User: Which surface of the target does this minibinder cover? The target is an SH3b domain-containing protein from Streptomyces.

Target sequence: MKARLAAAVSAATASAALITLATATGANADSSGSQVTTYPNAFYGTAKGGTGGLILRDRAGNPTASGIGEGTRFKIEATCFRADGVELLKVVQTEPGGWGKLYEGYVRRAFANVPPSLPC

Starting binder: MEKIIKKLMKQPQGIYLRQFSKELKAAKSRKQAKKIFKSYKKLMKKLEKTSKEKKIYKLMLKVVKYIEKKVLN

Here is the predicted structure of the unmutated complex.
Amino acid sequence: MKARLAAAVSAATASAALITLATATGANADSSGSQVTTYPNAFYGTAKGGTGGLILRDRAGNPTASGIGEGTRFKIEATCFRADGVELLKVVQTEPGGWGKLYEGYVRRAFANVPPSLPC
Amino acid sequence: MEKIIKKLMKQPQGIYLRQFSKELKAAKSRKQAKKIFKSYKKLMKKLEKTSKEKKIYKLMLKVVKYIEKKVLN
Repeated sequence: MKARLAAAVSAATASAALITLATATGANADSSGSQVTTYPNAFYGTAKGGTGGLILRDRAGNPTASGIGEGTRFKIEATCFRADGVELLKVVQTEPGGWGKLYEGYVRRAFANVPPSLPC
Repeated sequence: MEKIIKKLMKQPQGIYLRQFSKELKAAKSRKQAKKIFKSYKKLMKKLEKTSKEKKIYKLMLKVVKYIEKKVLN
């Protein structure tokens, strides 16, 4: 089973390697109505590079049509919880640079750059 | 099918297929893989229904189903 899973994933991964730059410019970005809010003692993160962004998810970890663009900071509001063994962060987009209609939701911690002081 | 995957990965909408690939690559169990397939099939169906570019999401749904068959069968 793991060998089949790894083989299928490898084929898809090879296709993904060259696409990051060309597709990161998608027109799914928000309108002009962005609001930037900075809170004292807040933690912020960004999408890990090379992916084109972070898809926002529901609390169970299911992807939505919305996401946060690569290089856009997001506020981390909650940590230390999982969905089906996958660690999630509750986040809010506080800067322009996302796509879709949602500005908050959950992201996979493993796909985010987070401060080293972030709990858990 | 690989030619179709490569073309879809180059489109702006390919972000969803790239995230699907990244999650599947990180999956540690058959159970996690099954959830990933279910979640992305649901997402692609939603995008097909709500997008002006229905054809691209219909193709992405076919890709997810194809990979699901190869991985789980």

Advisor: Mostly loops: the target's stretch from Thr51 to Ala65, along with Asp84, Trp99, Phe111 and the strand residue Arg108. Binder helices 2 and 3 cover this surface, with a few further contacts near the target's N-terminus. All structures and binding outcomes here come from computer prediction, and none is an experimental measurement.

User: Take the starting binder as the template, meaning the best design so far. What does Lys70 to Glu in helix 4 do to binding?

Advisor: It is predicted to impair binding severely, and the candidate has no reliable pose. Lys70 only grazes the target's Arg4, so the contacts don't explain why reversing its charge costs so much.

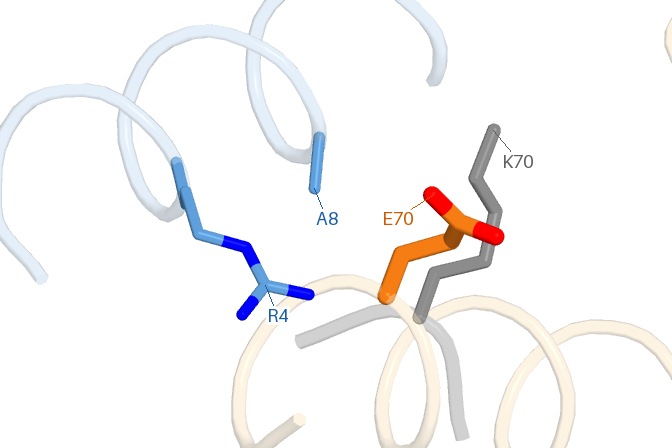
Binder Lys70 to Glu near target Arg4 and Ala8, with the old side chain gray, the new one orange and target residues blue. These views use one predicted model apiece and draw its polar contacts as dashes; a bond that most other predictions lack is treated as absent in the text.

User: I'm tempted to drop Lys6 to Leu, in helix 1. Would I miss a better binder?

Advisor: No, drop it; predicted binding declines sharply, with no convincing placement on the target. Lys6 has no stable target contact to lose. A hydrophobic residue may suit this part of the helix poorly, but that is a guess.

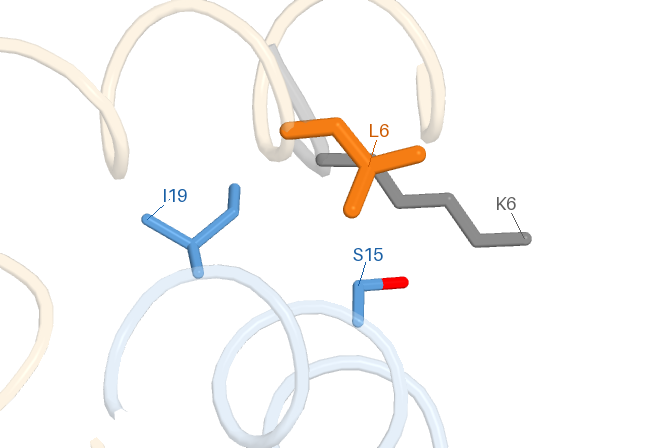
Binder Lys6 to Leu, with target Ser15 and Ile19.

User: Should Arg18 to Tyr, in helix 2, go into affinity maturation?

Advisor: No; it seems to undermine modelled binding badly, leaving the pose uncertain. Arg18 only brushes the target's Ala16 and Thr51. A rigid ring may fit there less easily than a flexible chain, though such light contacts settle little.

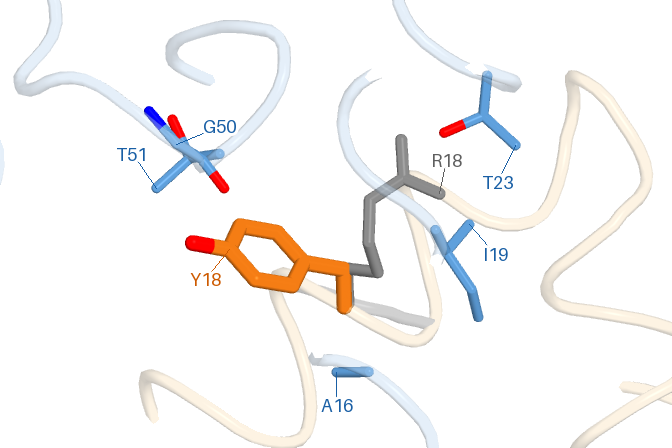
Binder Arg18 to Tyr, with target Ala16, Gly50 and Thr51.

User: Explain the combined effect of Ile5 to Glu, Glu23 to Asn, Leu47 to Arg and Leu72 to Phe.

Advisor: Predicted binding is far weaker, and no dependable pose emerges. Glu23 forms salt bridges with the target's Arg57 and Arg108 and lies against its Phe111, and neutral Asn cannot supply that charge pairing. The other three positions have little or no target contact. Position 23 is the natural suspect, but this candidate doesn't isolate it.

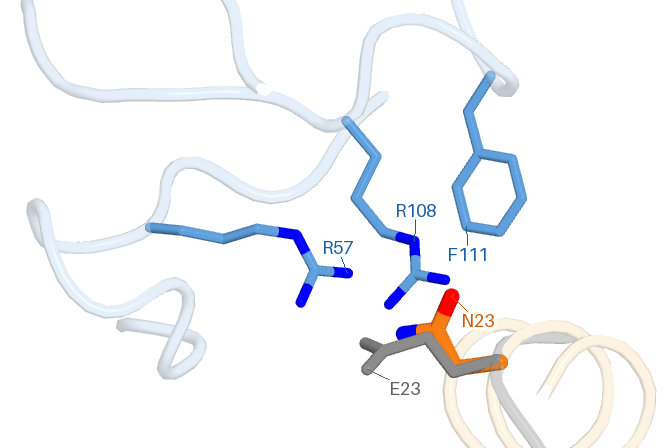
Binder Glu23 to Asn, with target Arg57, Arg108 and Phe111.

User: Would I lose anything by skipping the candidate with Lys22 to Ala, Glu23 to Asn, Lys35 to Arg and Leu43 to Ile?

Advisor: No; computed binding falls steeply, and the binder finds no clear seat. Besides removing the acid at 23, it shortens Lys22, which rests on the target's Thr51 and Phe111. It also alters Lys35, which pairs with target Asp84 and hydrogen-bonds to the Ala60 backbone, and Leu43, which covers target Pro63 to Ala65. Any of these could contribute.

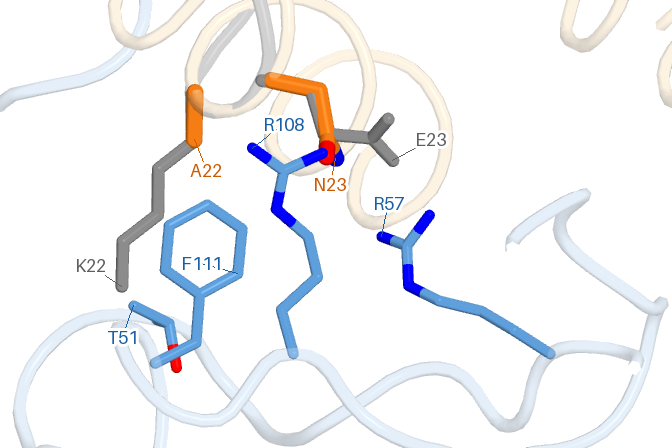
Binder Glu23 to Asn and Lys22 to Ala, with target Thr51, Arg57, Arg108 and Phe111.

User: Is Gln19 to Ile, in helix 2, worth taking forward?

Advisor: No; it is expected to weaken binding greatly, and its pose is unresolved. Gln19 hydrogen-bonds to the backbone of the target's Gly53 while leaning on Ile55. An Ile side chain cannot hydrogen-bond, so it probably leaves that loop backbone without a partner.

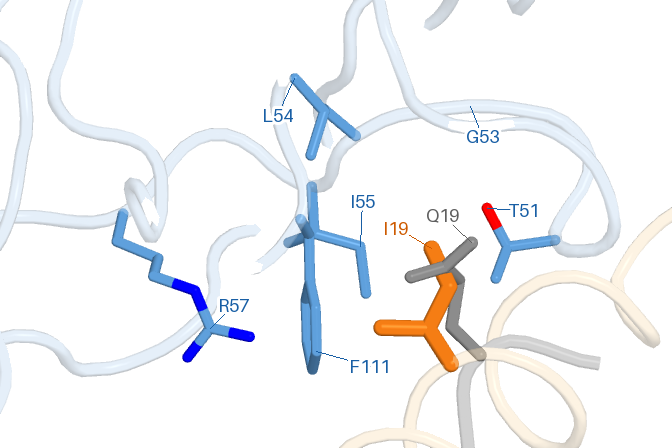
Binder Gln19 to Ile, with target Gly53, Leu54 and Ile55.

User: What happens with Ile15 to Val, Gln19 to His, Glu23 to Asp and Leu24 to Val, all in helix 2?

Advisor: They enhance predicted binding, and this candidate becomes the template. In a shifted pose, His19 keeps the hydrogen bond to target Gly53 and extends its packing from Ile55 to Leu54 and Phe111. Asp23 retains both arginine salt bridges while giving up the packing of the longer Glu. Val15 still sits on target Gly52 and Trp99, and Val24 meets target Met1 instead of Leu5. A ring that both packs and hydrogen-bonds plausibly helps, but the credit belongs to the group.

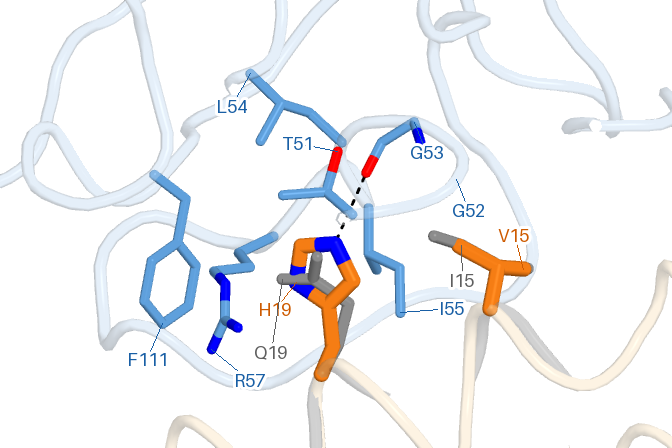
Binder Gln19 to His and Ile15 to Val, with target Gly52, Gly53, Leu54, Ile55 and Phe111.

User: If I discard Tyr40 to Asp, in helix 3, do I miss an improvement?

Advisor: No; modelled binding is much worse than the template's. Tyr40 lies against the target's Pro63, whereas Asp makes no lasting contact and the binder adopts a different pose. Aromatic rings pack well on proline, and a short, charged side chain probably cannot replace that surface.

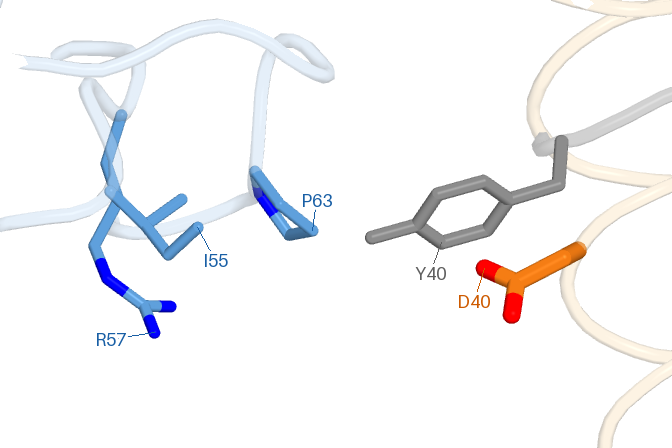
Binder Tyr40 to Asp, with target Ile55, Arg57 and Pro63.

User: Does Asp23 to Gln belong in the maturation round?

Advisor: No; predicted binding suffers heavily, with no trustworthy pose. Gln is polar but uncharged, so it cannot form Asp23's salt bridges with target Arg57 and Arg108. Both Glu and Asp make those bridges, so this single replacement suggests that the negative charge is what matters.

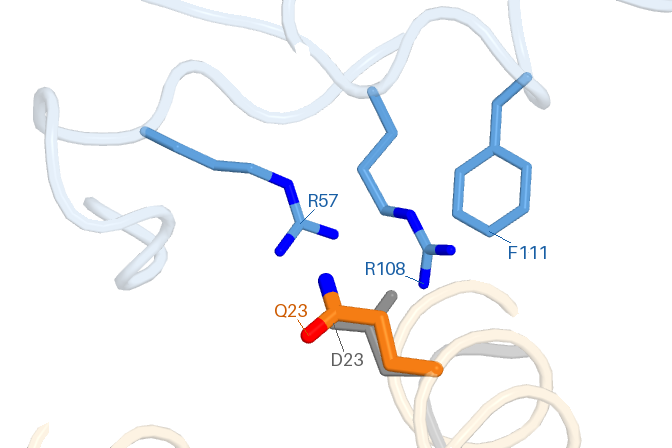
Binder Asp23 to Gln, with target Arg57, Arg108 and Phe111.

User: How does Leu47 to Met, in helix 3, affect binding?

Advisor: It leaves predicted binding essentially unchanged, so the template keeps Leu. Both hydrophobic side chains rest on the target's Ala65. As the pose shifts, binder Tyr16 gains a hydrogen bond to the target's Thr64 backbone and binder Ser39 loses one to Asn62, changes that may offset each other.

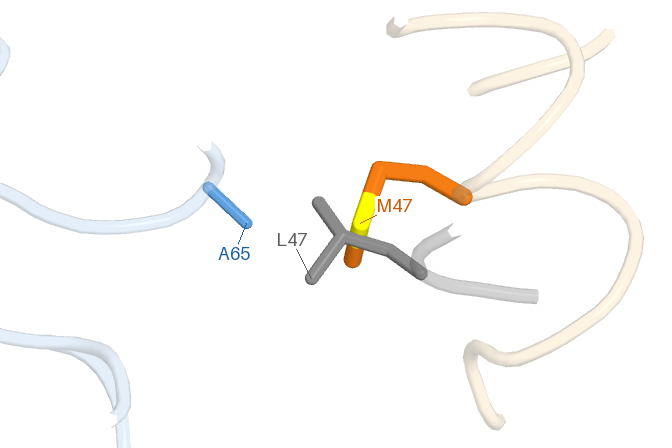
Binder Leu47 to Met, with target Ala65.

User: Can I leave out the candidate with His19 to Asn, Asp23 to Glu, Ser39 to Asn and Leu43 to Arg?

Advisor: Yes; its computed binding is far poorer and its placement unclear. It removes the His19 ring from the target's Leu54, Ile55 and Phe111, and changes Ser39, which hydrogen-bonds to target Asn62. It also puts a charge where Leu43 covers target Pro63 to Ala65. Glu23 made both salt bridges in the starting binder, so it looks less suspect, but the effects can't be separated.

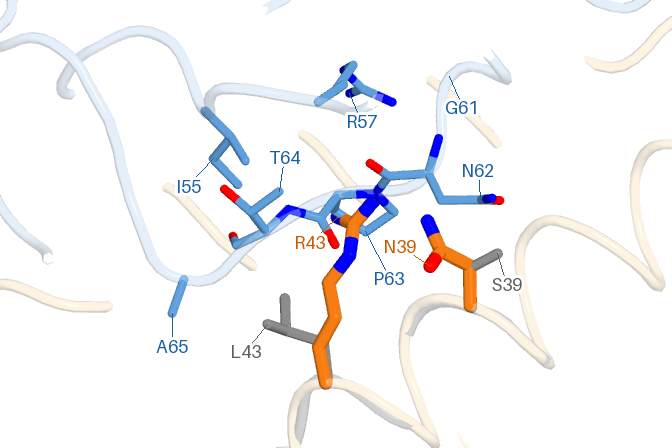
Binder Leu43 to Arg and Ser39 to Asn, with target Asn62, Pro63, Thr64 and Ala65.

User: Should Lys22 to Trp, in helix 2, go forward?

Advisor: Yes; it seems to boost modelled binding, and it joins the template. Lys22 was touching only the target's Phe111, while Trp spans both Phe111 and Thr51, so its broad ring probably covers this patch better. The pose shifts too: binder His19 loses Phe111, while binder Met9, Gln32 and Val71 pick up target Ile19, Asp84 and Ala8, respectively.

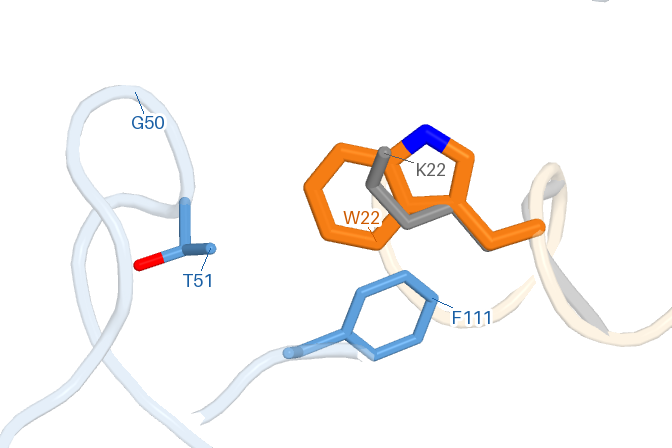
Binder Lys22 to Trp, with target Gly50, Thr51 and Phe111.

User: Explain what Ile67 to Thr, in helix 4, does.

Advisor: Predicted binding stays about level, and the template is unchanged. Ile67 touches the target's Ala12, a contact the smaller, more polar Thr doesn't hold, and binder Met9 also lets go of target Ile19. These contacts with the target's N-terminal region appear to contribute little.

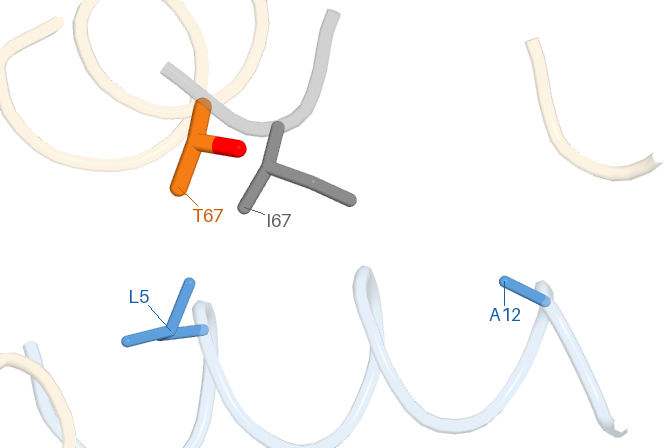
Binder Ile67 to Thr, with target Leu5 and Ala12.

User: I'm tempted to drop the combination of Glu2 to His, Ser39 to Lys, Leu43 to Glu and Leu47 to Phe. Would that cost me a better binder?

Advisor: No; expected binding drops a long way, without a credible pose. Glu2 and Leu47 hardly reach the target in this template, but Ser39 and Leu43 lie along its loop from Asn62 to Ala65. Two charges against that uncharged stretch could be costly, although neither is tested alone.

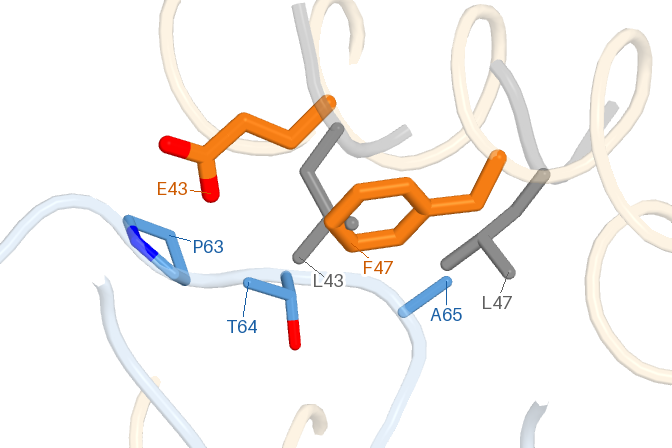
Binder Leu43 to Glu and Leu47 to Phe, with target Pro63, Thr64 and Ala65.

User: Should Ala26 to Asp, in helix 2, enter the maturation round?

Advisor: Yes; predicted binding improves, making this the template. Ala26 only skims the target's Arg108, whereas Asp forms a salt bridge with it, about a helical turn from binder Asp23. A polar partner plausibly suits that arginine. With a shift in pose, binder His19 also regains target Phe111, and binder Met9 and Val71 lose their contacts with target Ile19 and Ala8.

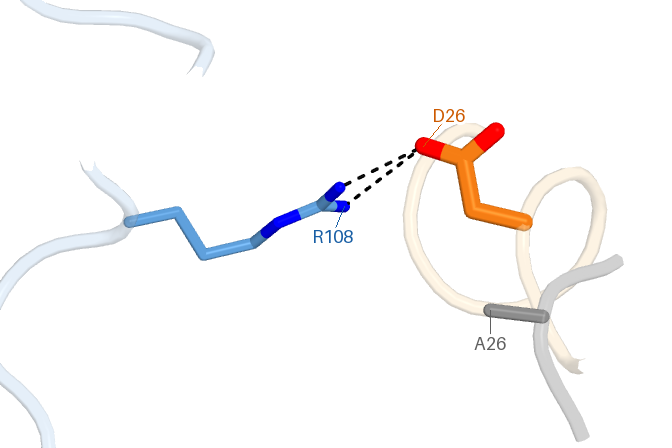
Binder Ala26 to Asp, with target Arg108.

User: What does Asp26 to Leu do?

Advisor: It strongly impairs predicted binding. Leu trades the salt bridge for packing on the target's Arg108 and Phe111, the pose moves, and binder Val15 loses contact with target Gly53. Touching more residues doesn't help here, perhaps because a bulky hydrophobic group beside the arginine disturbs how helix 2 sits.

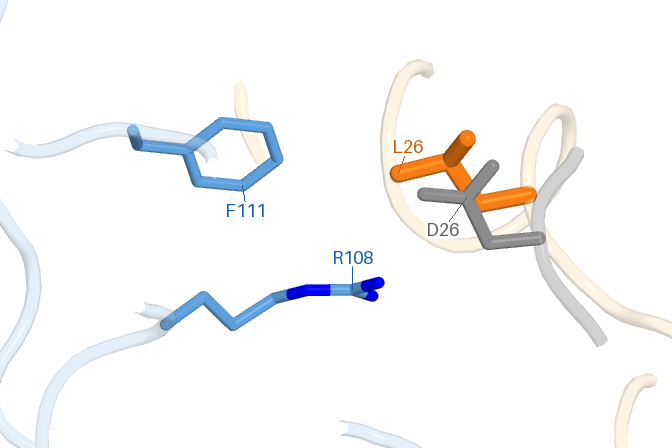
Binder Asp26 to Leu, with target Arg108 and Phe111.

User: Would dropping Asp26 to Asn mean missing a better binder?

Advisor: No, it is predicted to bind about the same, so Asp stays. Asn has no consistent target contact, which shows that the modelled salt bridge is dispensable. In the shifted pose, binder Tyr16 and His19 gain hydrogen bonds to the target's Thr64 backbone and Arg57, possibly compensating, though binder Tyr16 and Trp22 lose packing on target Ala65 and Thr51. Taken together, Ala, Asp, Leu and Asn suggest a preference for a small polar side chain.

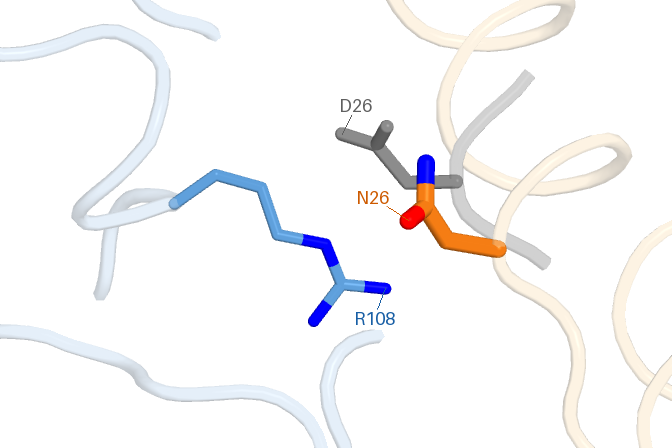
Binder Asp26 to Asn, with target Arg108.

User: Is Lys6 to Arg one to take forward?

Advisor: It's optional; computed binding seems unaffected, and the template keeps Lys. Lys6 now rests on the target's Ala7, and Arg loses that contact as the pose shifts, at no apparent cost. Given the earlier result with Leu, being charged or polar may matter more here than touching the target.

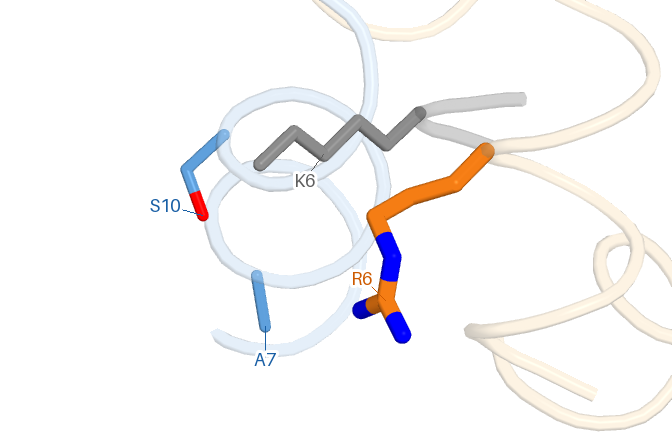
Binder Lys6 to Arg, with target Ala7 and Ser10.

User: What about Lys28 to Arg, in the loop after helix 2?

Advisor: It leaves predicted binding much as it is and isn't adopted. Lys28 has no regular target contact, and Arg just grazes the target's Gly85. The pose shifts, bringing binder Arg30 against target Met1 but also near the like charge of Arg4. Keeping the same charge at the interface's edge seems to matter little.

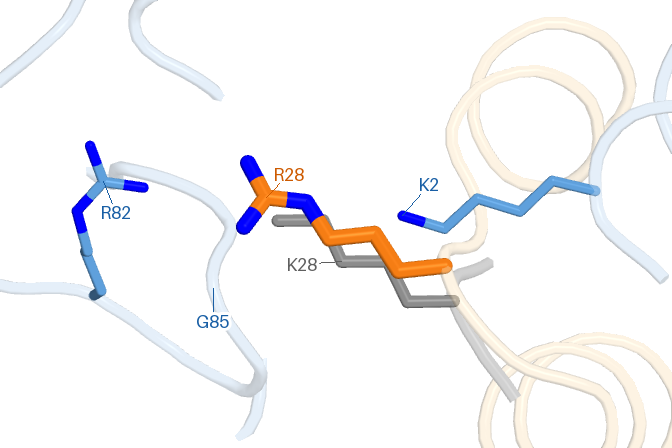
Binder Lys28 to Arg, with target Lys2, Arg82 and Gly85.

User: Which design comes out best, and what does this target want?

Advisor: The best carries Ile15 to Val, Gln19 to His, Lys22 to Trp, Glu23 to Asp, Leu24 to Val and Ala26 to Asp, all in helix 2. It is predicted to bind far better than the starting binder, with a confidently modelled interface.

Final binder: MEKIIKKLMKQPQGVYLRHFSWDVKDAKSRKQAKKIFKSYKKLMKKLEKTSKEKKIYKLMLKVVKYIEKKVLN

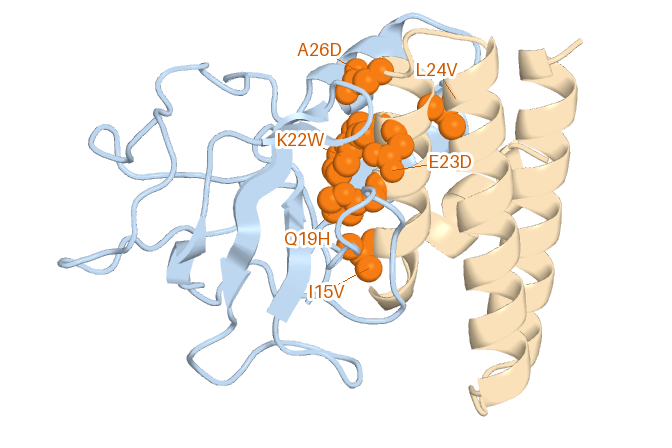
The final complex, with the target pale blue, the binder pale orange and side chains that differ from the start as orange spheres.

On binder helix 2, the predictions favor an acid at 23 facing target Arg57 and Arg108, a large aromatic at 22 over Thr51 and Phe111, and a small polar residue at 26. Position 19 suits a side chain such as His that hydrogen-bonds to the target's Gly53 backbone while packing nearby. Binder Val15 and Tyr16 complete this face around target Trp99, though neither is tested alone.

On helix 3, they favor keeping Tyr40 on target Pro63, with Leu or Met at 47. Binder Ser39 and Leu43 along that same loop, and Lys35 opposite target Asp84, are sensible to retain, although they are only ever replaced in groups.

The predictions argue against a neutral residue at binder position 23, Ile at 19, Leu at 26, Asp at 40 and, less certainly, charges at 39 and 43. They also disfavor Leu at 6, Tyr at 18 and Glu at 70, so a position with little target contact is not automatically safe to change.